The target is a NUDIX domain-containing protein from Propionibacteriales.

Target sequence: MTNPKERAVAITIDDGQLLVILRRKDGRSYAVLPGGGIEPGESPREAVVRELREETHLEGHIERELWTIRHQDRRAHYFLVSVERSRLVLGDPEASSQSSSNVYQPTWVDTARVDDINLQPEELRSRLRELL

Starting nanobody, numbered sequentially along the chain: EVQLVESGGGLVQAGGSLRLSCVASGITMDLDFVAWYRQPPGNERDWVATIFLKLTFYADSVKGRFTVSRDNAKNTLYLQMNSLEPEDTATYYCWDGDNKIWGQGTLVTVSS

Modelled complex:
Amino acid sequence: MTNPKERAVAITIDDGQLLVILRRKDGRSYAVLPGGGIEPGESPREAVVRELREETHLEGHIERELWTIRHQDRRAHYFLVSVERSRLVLGDPEASSQSSSNVYQPTWVDTARVDDINLQPEELRSRLRELL
Amino acid sequence: EVQLVESGGGLVQAGGSLRLSCVASGITMDLDFVAWYRQPPGNERDWVATIFLKLTFYADSVKGRFTVSRDNAKNTLYLQMNSLEPEDTATYYCWDGDNKIWGQGTLVTVSS
């Protein structure tokens, strides 16, 4: 594999709200689900828990695997993940220090409003609507 | 010189209201991803409210009492704070997600 990476992505729903990462990059505002690249020697299940912890400071528990979506040269493994409700995701000023060049904010979005956040990748949207 | 300038802070009695403003100078602030944070004395900076696209988000501690809004024509972000409590005492900062910059802060003191 030269360029394509495998990714693990968390779908986390609690009390009718979806956990997302709000982002601003290159003049575009959009949301993504928590997730990231799978490291060498790491399973997709290990990667999704690690990425969720790194990005949101939440500990996730995998409920089940959902599907795999190919986007260009990358493959993304999607998992339904639960988190402890007592740990709220707040807009943390120190989240901007994770990468001083990137802006993103973990946020709970009402599932009725998912169409208002420019969720990426677009291929995810139809599958997510069937699940919600 | 590029900067964000907050105003509207001050001393107010518990139960009172204040309206904070944040105006950008030297840039046009993109009001599609902007936020308010606050730093209570001796504590870390806490998130308060965010505007993202057409949506608004609030910390649980301020829901129902605070309203974030914007006026694109005036390049201004606002925070309306009602039913203020002593726990709201903090320096309030605006943040611009596009330019990744913070304002200088405006102090709000709520006395009991």

Every structure and binding effect described here is computed rather than measured.

## Design 1

Q: The binder's Asp32 grazes target Arg24 and Ser29, Phe52 rests against target Leu22, Ser29, Tyr30 and Ile117, and Asp98 forms a salt bridge with Arg24. What do D32S, F52Y and D98T do?

A: Predicted binding is reduced, so the starting nanobody remains the reference. Ser32 touches Arg24 and Tyr52 hydrogen-bonds to the target backbone, but the pose shifts and Thr98 cannot make the salt bridge, which may outweigh those gains.

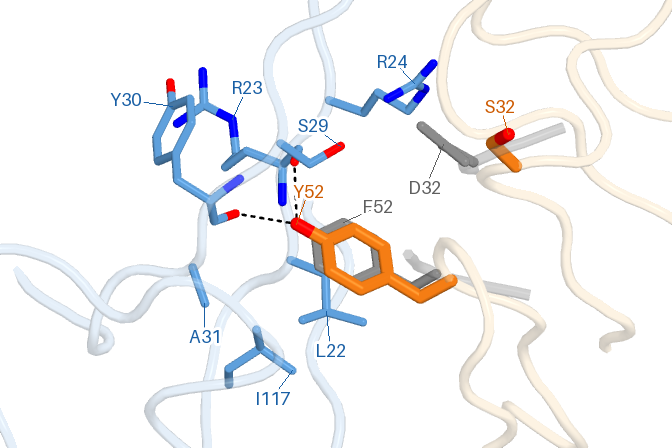
F52Y and D32S near target Leu22, Arg24, Ser29 and Ile117, with old side chains gray, new ones orange and target residues blue. Only one of the repeated predictions is pictured each time, with dashes for its possible hydrogen bonds; the discussion ignores those that don't recur across predictions.

## Design 2

Q: The binder's Asp30 also pairs with target Arg24, which Asp32 only skims, and Phe52 sits against target Leu22 and Ile117. How do D30W, D32L and F52L fare?

A: The design is predicted to bind far worse, with no reliable pose. Losing acids near Arg24, the aromatic ring, or both could be responsible.

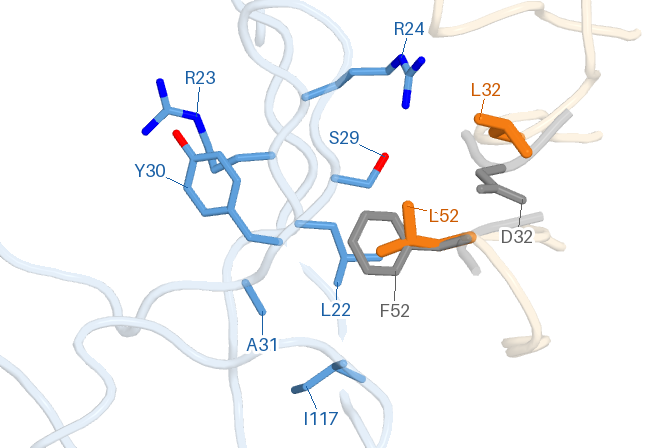
F52L and D32L near target Leu22, Arg24, Ser29 and Ile117.

## Design 3

Q: In the binder's CDR3 loop, Gly97 brushes target Arg24, Asn99 has no lasting contact, and Lys100 touches target Ser101. What follows from G97A, N99V and K100Q?

A: The modelled interface improves, making this the reference. Ala97 meets Arg24, while Gln100 touches target Val103 and hydrogen-bonds to the backbone of target Ser100. Val99 makes no steady contact. An added methyl group and a neutral amide may fit this surface more closely.

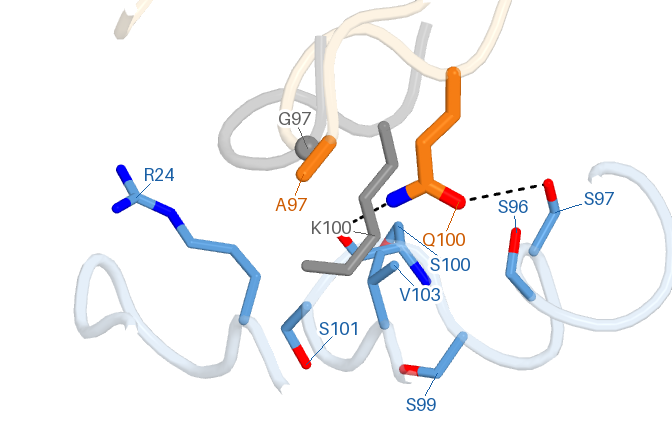
K100Q and G97A near target Arg24, Ser100, Ser101 and Val103.

## Design 4

Q: Binder Asp30 pairs with target Arg24, and Phe52 lies on the patch around target Leu22. Lys54 skims target Arg113, while Leu55 contacts it and target Asp116. What about D30E, F52K, K54R and L55H?

A: This is a far poorer predicted binder, and no dependable pose emerges. Putting charged Lys52 against a largely hydrophobic patch is a plausible cause.

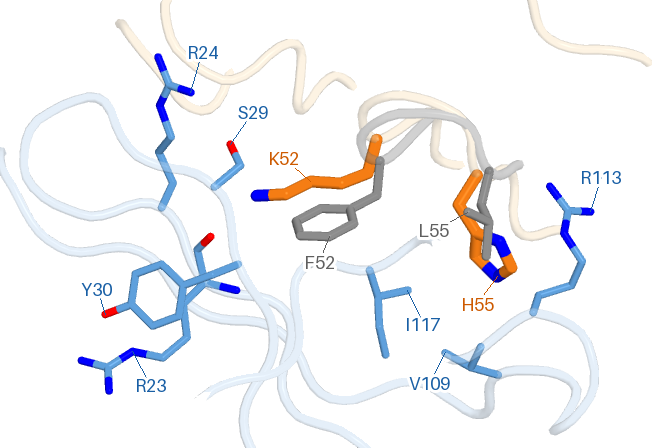
F52K and L55H, overlaid on the reference pose, near target Ser29, Tyr30, Arg113 and Ile117.

## Design 5

Q: Binder Phe33 lies across target Leu22, Arg23, Arg24 and Gln105. Lys54 grazes target Arg113, and Leu55 touches Arg113 and Asp116. What happens with F33W, K54R and L55A?

A: The modelled interaction gets stronger, and this becomes the reference. Trp33 keeps the old contacts and extends to target Val103 and Tyr104. Arg54 forms a salt bridge with Asp116 and hydrogen-bonds to the target backbone at Asp115 and Asp116, while Ala55 makes little contact. The broader ring and new charge pair probably both help.

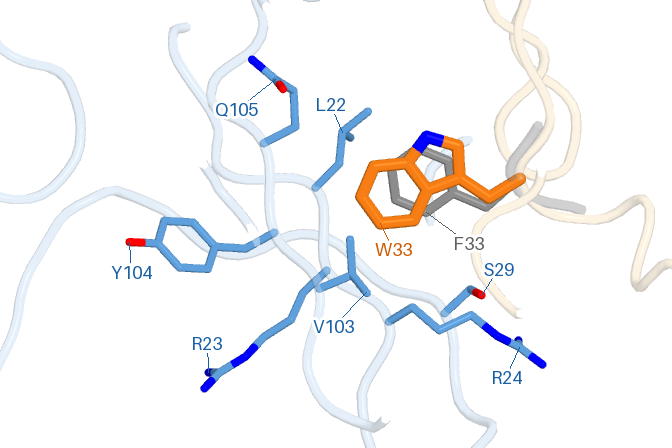
F33W near target Leu22, Arg24, Val103, Tyr104 and Gln105.

## Design 6

Q: In the binder's CDR2 loop, Phe52 contacts target Leu22 and Ile117, Arg54 pairs with target Asp116, and Ala55 brushes Asp116 and Ile117. Where do F52M, R54N and A55R lead?

A: Predicted binding is greatly reduced, leaving no trustworthy pose. Flexible methionine may be a poor substitute for a flat ring, and Asn54 lacks the charge that matches Asp116.

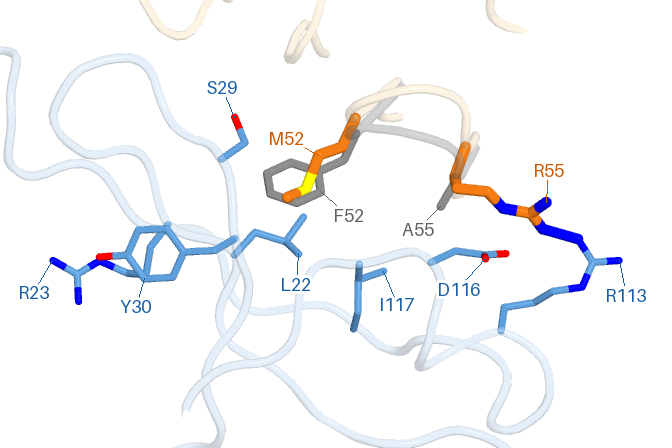
F52M and A55R near target Leu22, Arg113, Asp116 and Ile117.

## Design 7

Q: In the binder's CDR1 loop, Met29 and Leu31 lack steady contacts, while Asp30 pairs with target Arg24. Phe57 touches target Thr107 and Val109. What comes of M29L, D30S, L31E and F57I?

A: The design is predicted to bind better and takes over as the reference. Leu29, Ser30 and Glu31 make no lasting contact, and Ile57 keeps only Thr107. However, the unedited Asp32 now pairs with Arg24 and hydrogen-bonds to target Ser29. The gain may therefore be indirect, with the altered loop positioning a different acid.

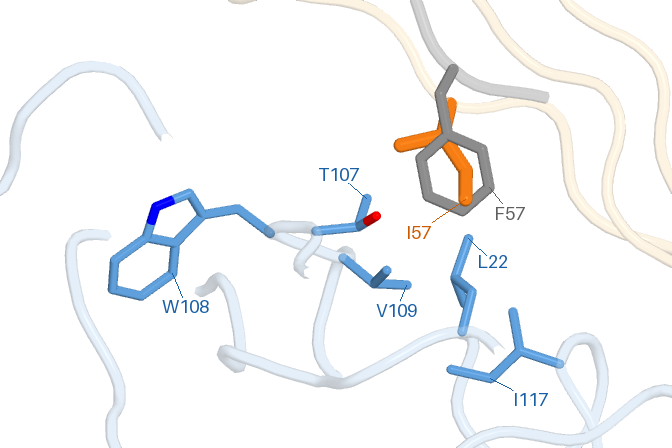
F57I near target Leu22, Thr107 and Val109.

## Design 8

Q: Binder Asp32 and Asp98 both pair with target Arg24. Phe52 and Leu53 both contact target Ser29 and Ile117. How does the reference respond to D32R, F52L, L53F and D98E?

A: The modelled interface deteriorates sharply, and the binder has no convincing placement. Arg32 may be repelled by Arg24, and the ring at position 52 is also gone.

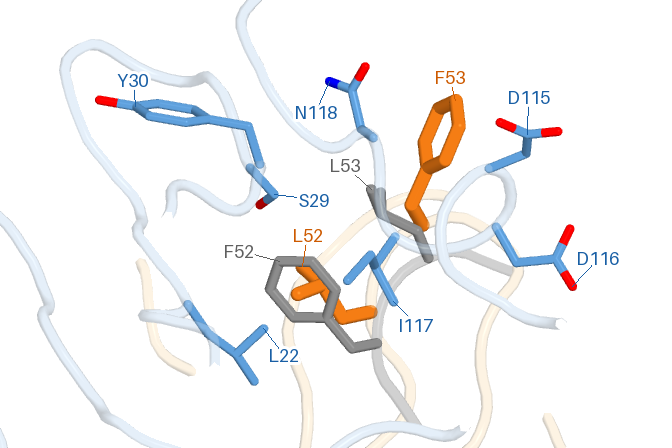
F52L and L53F near target Leu22, Ser29, Ile117 and Asn118.

## Design 9

Q: Binder Phe52 rests on target Leu22 and Ile117, Ala97 skims target Arg24, Ser100 and Val103, and Asp98 pairs with Arg24. What do F52L, A97W and D98T bring?

A: A far poorer predicted binder results, without a reliable pose. Trp97 may be too bulky, though losing the Phe52 ring or the Asp98 charge could also explain it.

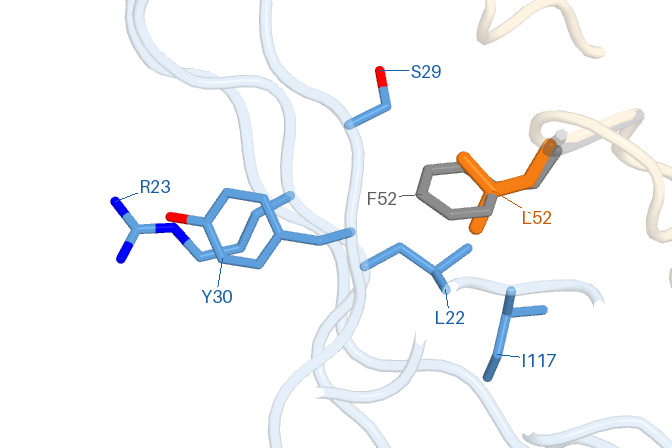
F52L, overlaid on the reference pose, near target Leu22, Ser29, Tyr30 and Ile117.

## Design 10

Q: Binder Asp32 and Asp98 form salt bridges with target Arg24, as Arg54 does with target Asp116. What is the effect of D32E, R54W and D98Y?

A: The modelled interaction gets much weaker. Glu32 keeps the hydrogen bond to target Ser29, and Trp54 still touches Asp116, but none of the new residues forms a salt bridge, which is the likely cost. Even glutamate, with the same charge as aspartate, misses the pairing here.

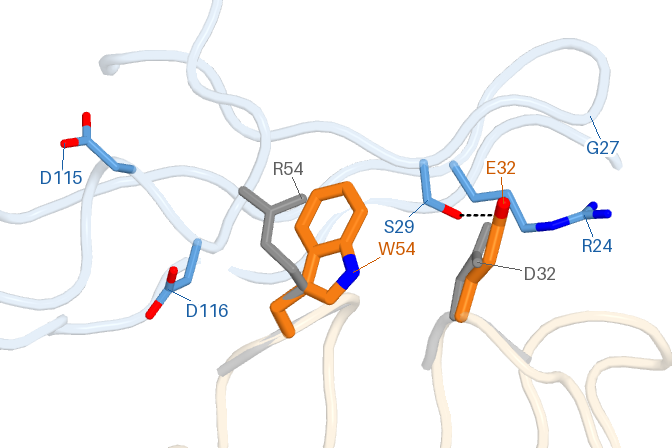
R54W and D32E near target Arg24, Ser29, Asp115 and Asp116.

## Design 11

Q: Binder Leu53 contacts target Ser29, Ile117 and Asn118, and Arg54 pairs with target Asp116. Ala55 is only in light contact, while Ile57 touches target Thr107. How do L53V, R54N, A55L and I57T turn out?

A: The design is predicted to bind much worse. Val53 keeps only Ser29, Asn54 makes no salt bridge, and Thr57 loses contact. Leu55 reaches target Val109, Arg113 and Ile117, apparently too little to compensate.

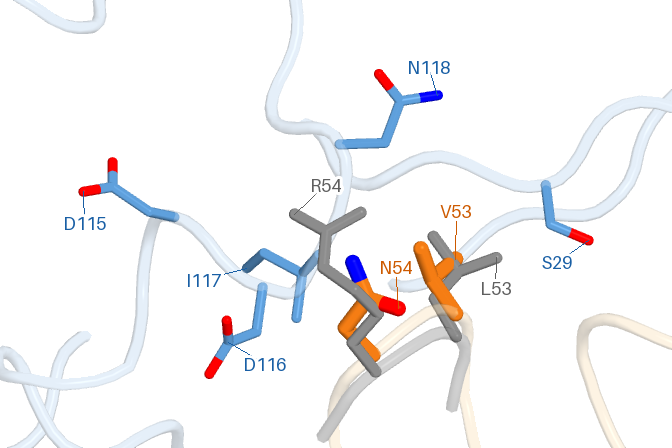
R54N and L53V near target Ser29, Asp116, Ile117 and Asn118.

## Design 12

Q: Binder Asp32 engages target Arg24 and Ser29, Leu53 lies against target Ser29, Ile117 and Asn118, and Ala97 grazes Arg24 and Val103. What changes with D32Y, L53T and A97V?

A: Predicted binding is sharply reduced. Val97 sits more firmly against Arg24 and Val103, but Tyr32 only touches Ser29. Thr53 trades the leucine's contacts for a hydrogen bond to the backbone of target Asp116. The lost charge and hydrophobic contact probably dominate.

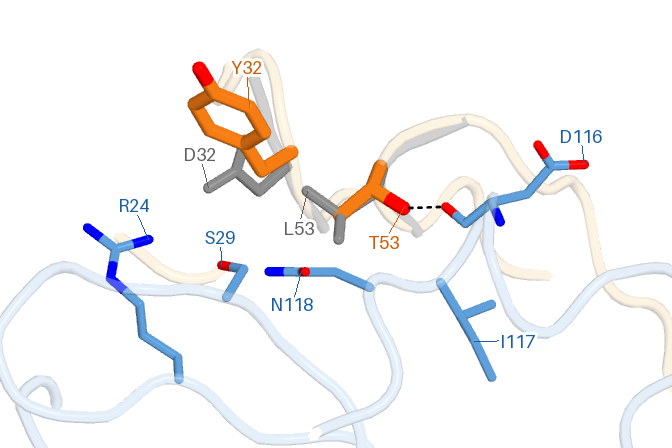
L53T and D32Y near target Arg24, Ser29, Asp116 and Ile117.

## Design 13

Q: Binder Trp33 spans target Leu22 to Arg24 and Val103 to Gln105, Arg54 pairs with target Asp116, and Gln100 hydrogen-bonds to the backbone of target Ser99. What if W33F, R54K and Q100K restore the starting residues?

A: The modelled interaction gets weaker. Phe33 no longer reaches Arg23, Val103 or Tyr104, Lys54 misses the salt bridge despite its charge, and Lys100 only brushes target Glu94. This supports the earlier edits as a group without separating their contributions.

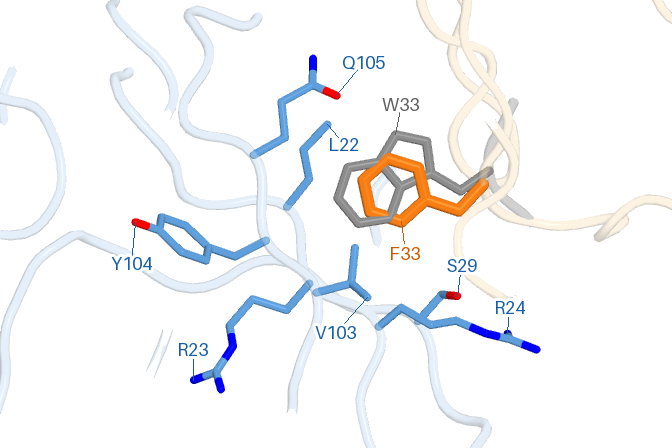
W33F near target Leu22, Arg23, Val103, Tyr104 and Gln105.

## Design 14

Q: Binder Asp32 and Asp98 pair with target Arg24, while Ala55 skims target Arg113, Asp116 and Ile117. What results from D32N, A55F and D98S?

A: The modelled interface deteriorates greatly. Neutral Asn32 and Ser98 leave Arg24 without its acidic partners. Phe55 contacts Arg113 and Asp116, but binder Arg54 loses its hydrogen bonds to the target backbone, perhaps because the ring displaces the loop.

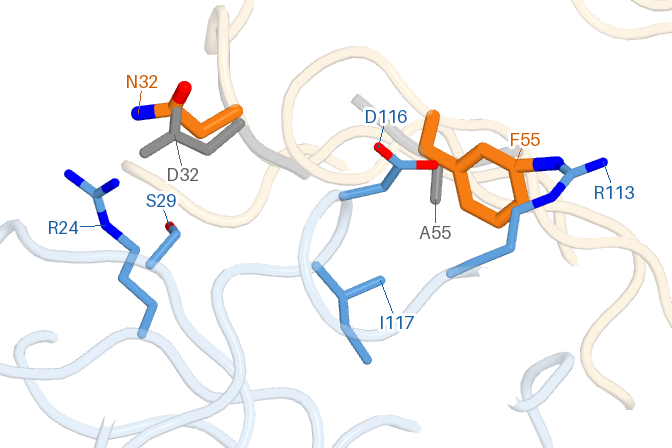
A55F and D32N near target Arg24, Ser29, Arg113 and Asp116.

## Design 15

Q: Binder Ser30 has no steady contact, Phe52 and Leu53 lie against target Ser29 and Ile117, and Gln100 hydrogen-bonds to the backbone of target Ser99. How do S30R, F52L, L53V and Q100F perform?

A: The design is predicted to bind far worse, and no credible pose is found. Shrinking both hydrophobic CDR2 residues may loosen the fit, and the Phe100 side chain cannot replace the amide's hydrogen bond.

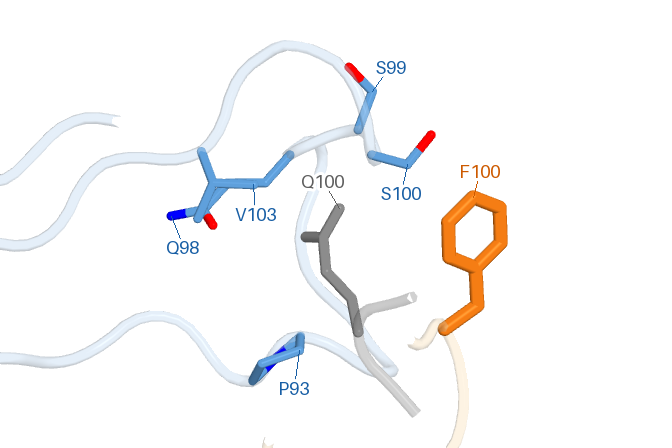
Q100F, overlaid on the reference pose, near target Pro93, Ser99, Ser100 and Val103.

## What the target wants

Design 7 is the best overall, with a confidently modelled interface and far better predicted binding than the start. It carries G97A, N99V, K100Q, F33W, K54R, L55A, M29L, D30S, L31E and F57I.

Final sequence: EVQLVESGGGLVQAGGSLRLSCVASGITLSEDWVAWYRQPPGNERDWVATIFLRATIYADSVKGRFTVSRDNAKNTLYLQMNSLEPEDTATYYCWDADVQIWGQGTLVTVSS

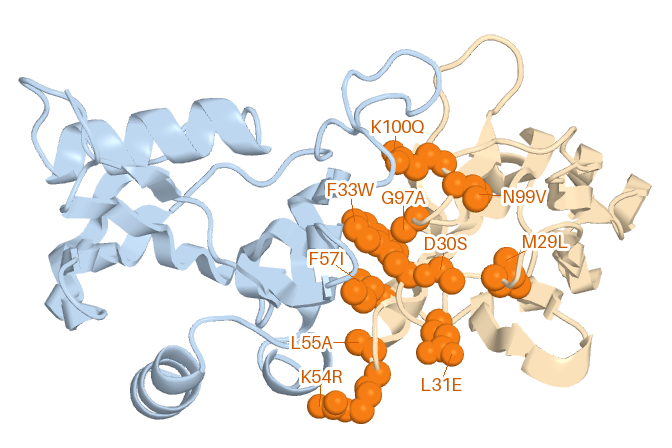
The final complex, with the target pale blue, the binder pale orange and side chains that differ from the start as orange spheres.

Because edits always come in groups, each position's role is an inference. The predictions favor a broad tryptophan at binder position 33, covering target Leu22 to Arg24 and Val103 to Gln105. They favor Phe52 and Leu53 against the surface around target Ser29 and Ile117. Every design replacing Phe52 is a poorer predicted binder, and only the one with aromatic tyrosine keeps a reliable pose.

Around this core, the predictions favor binder Asp32 and Asp98 facing target Arg24, and binder Arg54 facing target Asp116. A small Ala55 and a hydrogen-bonding Gln100 accompany them. In the binder's framework, the unedited Asp46 and Asp60 pair with target Arg87 and Arg85.

The predictions argue against removing the Phe52 ring, shortening Leu53 or neutralizing the paired charges. Even swaps that preserve charge can lose a salt bridge, so side-chain length and shape appear to matter too.